Student: The target is a BolA family transcriptional regulator from an unclassified Leptospira, possibly just one domain of it.

Its sequence: MRTTRIKNLLTDNFSPSKMEIIDFTNEHRGHSGQDGSDETHIRLHIGGEVFEDLTLLESHRRIQDCLKAEFASGLHALEIHILK

The starting design, a 65-residue minibinder: QLLSYSEIREYILHYLGNGAPFPDSLYERIDPEVRRVARRLQEAYETEENFEEAYNEWLEVLDEQ

This is the structural model for those sequences.
Amino acid sequence: MRTTRIKNLLTDNFSPSKMEIIDFTNEHRGHSGQDGSDETHIRLHIGGEVFEDLTLLESHRRIQDCLKAEFASGLHALEIHILK
Amino acid sequence: QLLSYSEIREYILHYLGNGAPFPDSLYERIDPEVRRVARRLQEAYETEENFEEAYNEWLEVLDEQ
Repeated sequence: MRTTRIKNLLTDNFSPSKMEIIDFTNEHRGHSGQDGSDETHIRLHIGGEVFEDLTLLESHRRIQDCLKAEFASGLHALEIHILK
Repeated sequence: QLLSYSEIREYILHYLGNGAPFPDSLYERIDPEVRRVARRLQEAYETEENFEEAYNEWLEVLDEQ
């Protein structure tokens, strides 16, 4: 659900050539077998022509701005990996 | 009590994603060796200098095998 929204937002804004969105909320749930419905911990691998012209910091800021509503609604951690 | 490396990764990503500075109370719970890397990352984000190097170093330290 959150991963689907993120996928659509990033596709619309960046037209990435490569993208993988991984929910790793369960890797941090040693104390709870939560259902993962919140998808609060996301690892993003993304690549595309748009990122070739950006510094890493610019890429982070653009992606974080694009997903600001998700951070406001429960996205706790976003780990970004820019693919070549 | 000190945070696990998994917890450190989580909290650092949280503050970066929200554009917030890392609080002093967080630093006190981070392993001293990792604390330098976290502080460098915060400084790089704030000054907009050396972010790539700082971010990659942070990932490498916290992704230990």

How does it sit?

Tutor: The structures and every change in binding are computed, not measured. On binder helix 1, Arg9 forms a salt bridge with target Glu79, Leu13 lies across the target's Ala77–Glu79 strand, and Glu10 and His14 hydrogen-bond to target His76. Binder Tyr45 and Glu48, with Phe51, Glu52 and Tyr55 of helix 4, meet the target helix running from Leu56 to Gln64.

Student: The first trial is A20L, at a binder loop position with no steady target contact. Does it make the association less stable?

Tutor: No, association is predicted to become more stable. Leu20 makes no lasting contact either, so the interface doesn't explain the gain. This becomes the working design, the best so far, on which the next trial is built and judged.

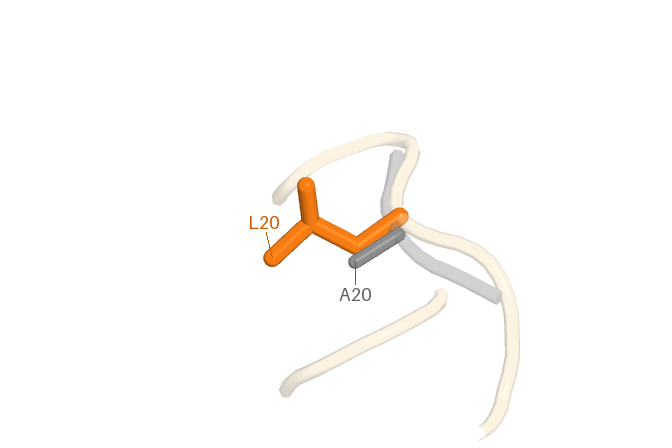
A20L, with no target residue near enough to draw; close-ups show old side chains in gray, new ones in orange and target residues in blue. Throughout, dashed lines are the polar contacts of just the one model drawn; the text follows the consensus of the predictions, so the two can differ.

Student: Binder Glu64, in helix 4, is also off the interface. What does E64R do to complex formation?

Tutor: Complex formation is predicted to be favoured, and the replacement stays. Arg64 doesn't engage the target, though reversing a charge might suit this acidic binder.

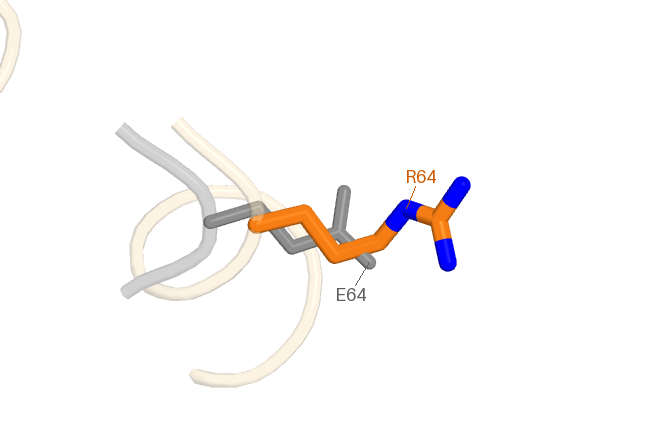
E64R, with no target residue close by.

Student: Would N50G, at a binder loop residue clear of the target, help or hurt?

Tutor: Neither, really, in the prediction. Glycine adds no contact, and the working design keeps Asn50.

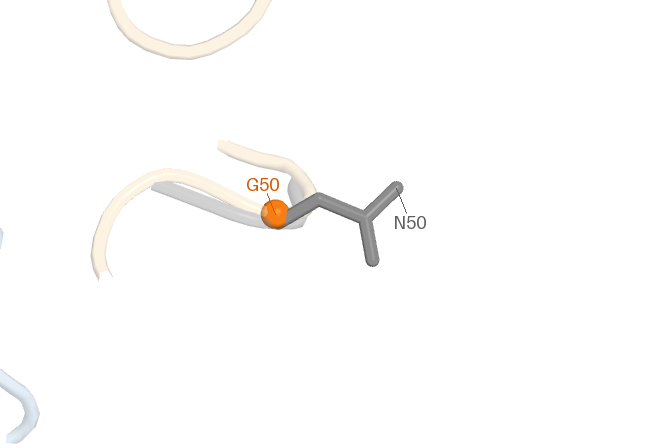
N50G, with no target residue in range.

Student: Binder Val34, in helix 3, has no steady partner on the target. Is V34A predicted to strengthen or weaken binding?

Tutor: To weaken it, so Val34 stays. Alanine makes no contact either; perhaps the smaller side chain loosens the binder's own packing.

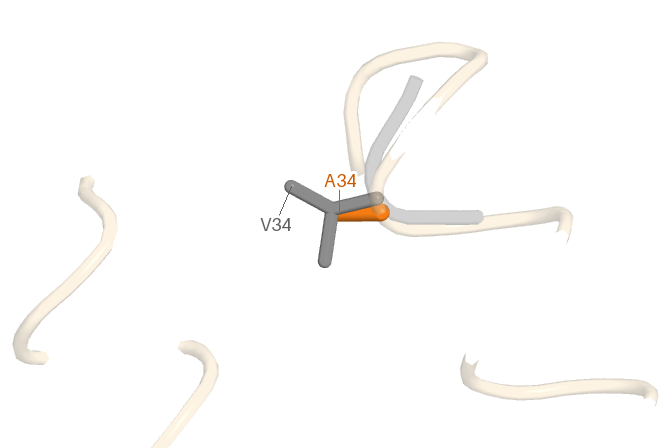
V34A, with no target residue nearby.

Student: Binder Leu16 grazes target Gln64, while Glu48 rests on target Leu57 and Arg61, forming a salt bridge with the arginine. Do L16M and E48R together destabilize the association?

Tutor: Yes, it is predicted to be far less stable, and both are dropped. No reliable pose emerges. Arg48 would face the like charge of target Arg61, a plausible cause, but Met16 may contribute.

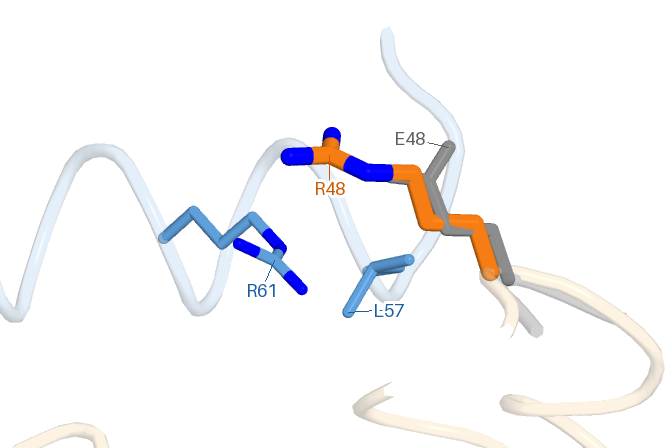
E48R beside target Leu57 and Arg61.

Student: Binder Phe51 covers target Leu56, Leu57 and His60, and binder Leu59 touches target Glu79. Predict the outcome of F51T with L59K.

Tutor: Complex formation is predicted to be strongly disfavoured, with no trustworthy placement, so neither is kept. Small, polar threonine probably covers those leucines poorly, though its effect can't be separated from the lysine's.

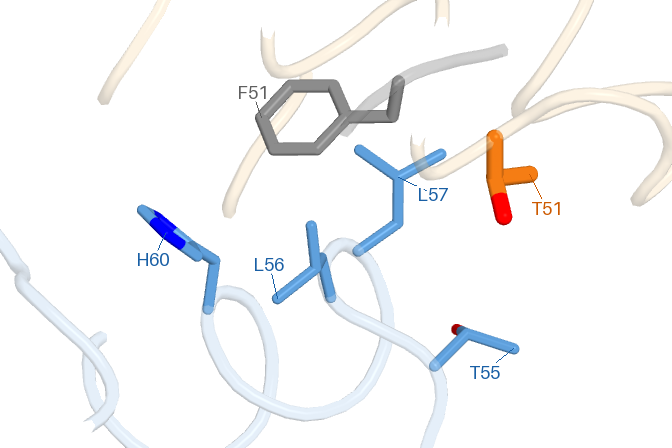
F51T with target Thr55, Leu56, Leu57 and His60.

Student: Binder Gly17 brushes target Gln64 and Phe71, and Glu52 lies against target Leu56. Would G17W with E52I help or hurt?

Tutor: Hurt, badly, by prediction. The binder's position becomes uncertain, and the pair is discarded. Tryptophan may be too bulky for the space glycine leaves, but Ile52 could share the blame.

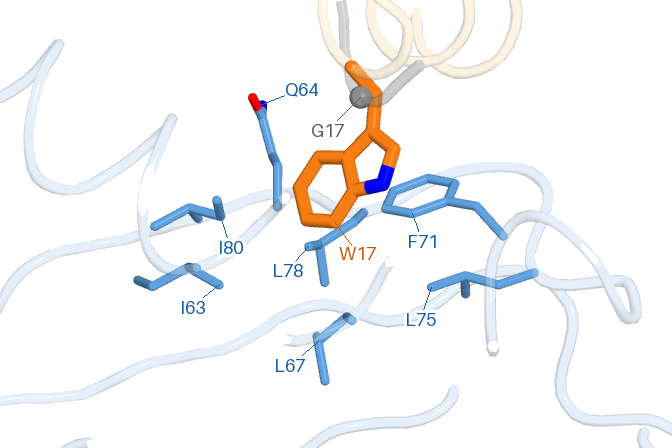
G17W, laid onto the earlier design's pose, near target Gln64, Phe71 and Leu78.

Student: I30M, V34A and W58F change a binder loop, helix 3 and helix 4, all at positions without steady target contact. Stronger or weaker binding?

Tutor: Predicted to be stronger, and all three enter the working design. None of the new residues engages the target, so internal repacking is a possibility. V34A alone was unfavourable, which suggests that one or both companions offset it or change its effect.

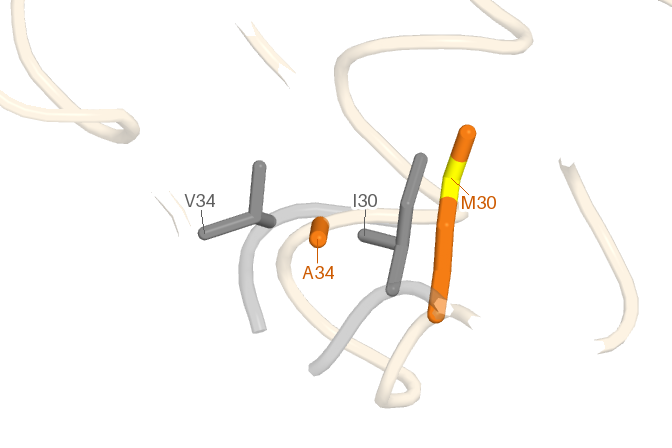
I30M and V34A, with no target residue within drawing distance.

Student: Binder Leu13 lies on target Ala77, Leu78 and Glu79. Does L13I make the association less stable?

Tutor: Yes, much less stable in the prediction, so leucine stays. Ile13 keeps Ala77 and Leu78 but misses Glu79, and binder Asn18 loses touch with target Phe71. Isoleucine branches nearer the backbone, which may suit both the helix and this surface less well.

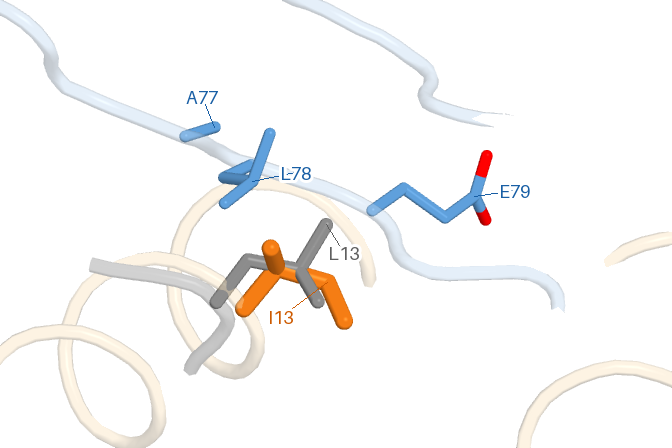
L13I against target Ala77, Leu78 and Glu79.

Student: Binder Glu48 has its salt bridge to target Arg61 and its contact with Leu57. What does E48W do to complex formation?

Tutor: It is predicted to leave it about the same, and isn't adopted. Trp48 lies against both residues, and binder Tyr45 gains packing on Arg61. That may compensate for the missing salt bridge.

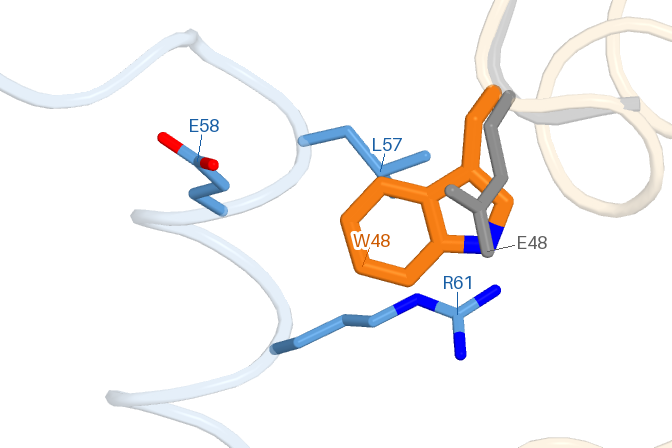
E48W beside target Leu57, Glu58 and Arg61.

Student: Would Q65Y, at the binder's C-terminus and off the interface, help or hurt?

Tutor: Neither is expected. Tyrosine finds no steady partner, and Gln65 remains.

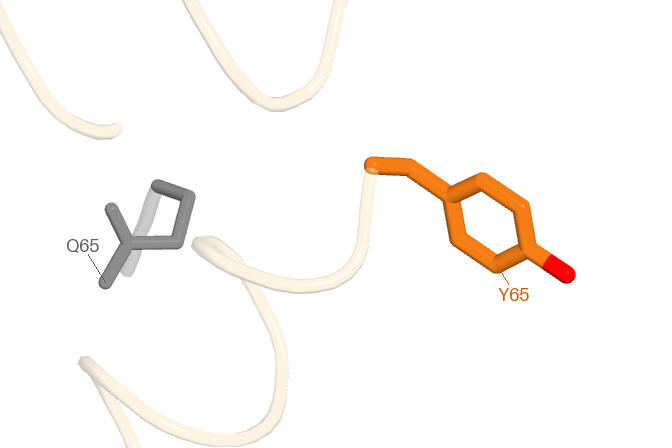
Q65Y, with the old binder laid onto the new pose and no target residue close enough to show.

Student: Binder Gly17 only skims target Gln64 and Phe71. Is G17K predicted to strengthen or weaken binding?

Tutor: To weaken it greatly, so it is set aside. Lys17 leans on Phe71, while binder Asn18 loses that contact. A long, charged side chain probably fits poorly in this partly hydrophobic spot.

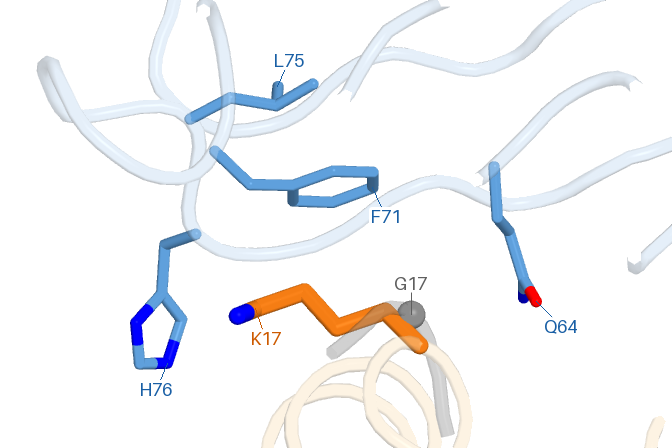
G17K near target Gln64, Phe71, Leu75 and His76.

Student: Binder Phe51 sits on target Leu56, Leu57 and His60, and Glu52 on Leu56. Does F51M with E52Y destabilize the association?

Tutor: Yes, a large loss is predicted, and neither carries forward. Both new residues keep the old partners, and binder Tyr45 gains a hydrogen bond to target His60. However, binder Glu48 stops packing on target Arg61, and binder Tyr55 on target Leu56. Either replacement could be disturbing its neighbours' fit.

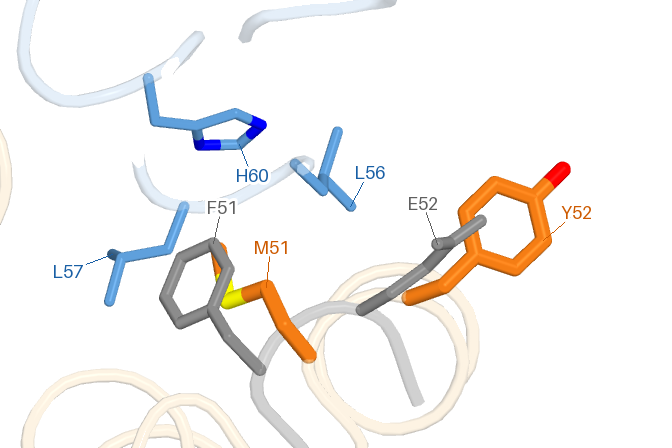
F51M and E52Y with target Leu56, Leu57 and His60.

Student: Binder Tyr45, in helix 3, rests on target Leu57 and has a backbone hydrogen bond with target Arg61. Predict the outcome of Y45I.

Tutor: Complex formation is predicted to be favoured, and Ile45 joins the working design. It only grazes Arg61, so the contacts don't account for the gain. The tyrosine's interactions appear dispensable.

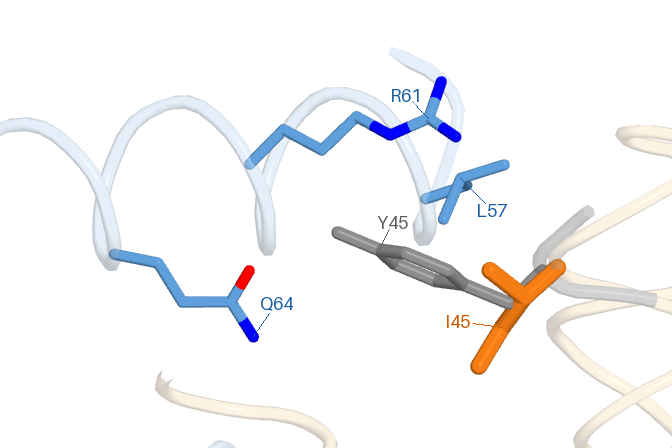
Y45I near target Leu57, Arg61 and Gln64.

Student: Binder Leu13 now touches target Ala77 and Glu79. Would L13M help or hurt?

Tutor: It is predicted to hurt, so leucine remains. Met13 reaches both, plus Leu78, while binder Asn18 again loses target Phe71. With isoleucine also faring worse, leucine's shape seems to matter more than hydrophobicity alone.

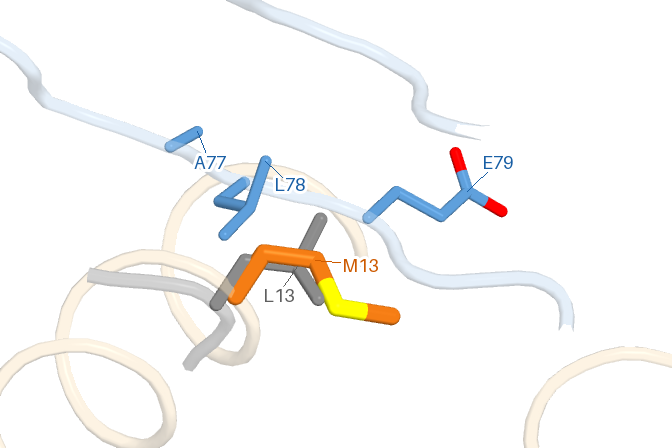
L13M against target Ala77, Leu78 and Glu79.

Student: What about F51L alone, replacing the ring that covers target Leu56, Leu57 and His60? Stronger or weaker?

Tutor: Far weaker predicted binding, with no dependable pose, so Phe51 stays. This trial isolates the position. Leucine is hydrophobic too, so the patch probably needs the broad, flat ring, consistent with the threonine and methionine variants.

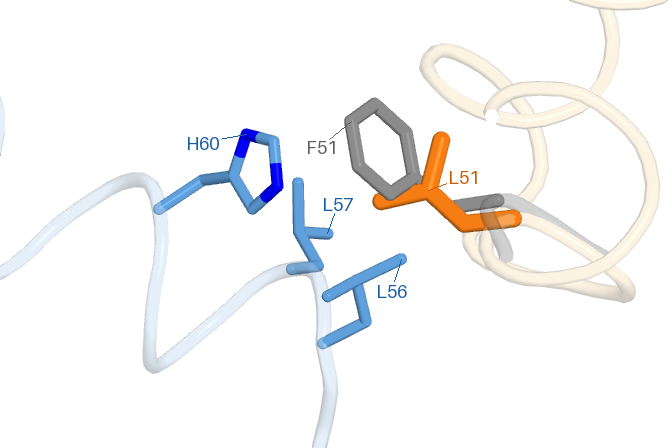
F51L with target Leu56, Leu57 and His60.

Student: Binder Glu10 packs against and hydrogen-bonds to target His41, and Gly17 lightly contacts target Gln64 and Phe71. Do E10N and G17N together make the association less stable?

Tutor: No, it is predicted to become more stable, and both are kept. Asn10 rests on target His28 and His41, without the hydrogen bond. Asn17 nestles against target Gln64, Phe71 and Leu78, hydrogen-bonding to Gln64 and the Leu78 backbone. Meanwhile, binder His14 loses one hydrogen bond to target His76, Leu16 its backbone bond to target Gln64, and Asn18 its contact with target Phe71. A compact amide may fit where lysine and tryptophan seemed not to, but neither replacement can be credited alone.

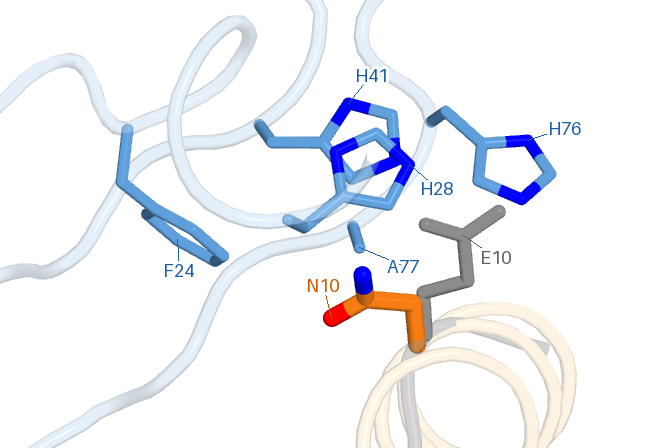
E10N among target Phe24, His28, His41, His76 and Ala77.

Student: Which design is best overall?

Tutor: This last one, carrying E10N, G17N, A20L, I30M, V34A, Y45I, W58F and E64R. Its predicted binding is far better than the starting design's, and its interface is modelled with confidence.

Its sequence: QLLSYSEIRNYILHYLNNGLPFPDSLYERMDPEARRVARRLQEAIETEENFEEAYNEFLEVLDRQ

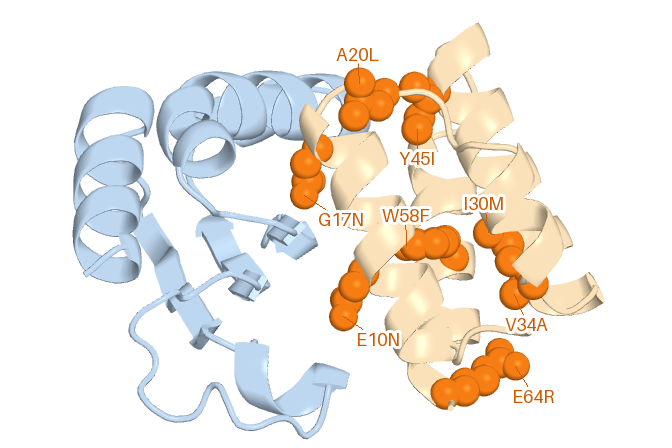
The final complex, with the target in pale blue, the binder in pale orange and side chains that differ from the start as orange spheres.

Student: So what does this target want from a binder?

Tutor: The predictions favour phenylalanine at binder position 51, over target Leu56, Leu57 and His60, and leucine at 13, against the Ala77–Glu79 strand. They also favour asparagines at 10 and 17 as a pair, with Asn17 bonding to target Gln64 and the Leu78 backbone. Position 48 accepts glutamate or tryptophan beside target Arg61, and 45 does better with isoleucine than tyrosine. Binder Arg9, His14 and Tyr55 keep polar links to target Glu79, His76 and the Ile80 backbone, respectively, though none was varied.

The predictions argue against shrinking Phe51, exchanging Leu13 even for similar residues, and putting lysine at 17. Tryptophan at 17, arginine at 48 and replacements at 52 are suspect, but were only tried alongside other changes. Several predicted gains come from outside the interface, so the rest of the binder deserves attention too.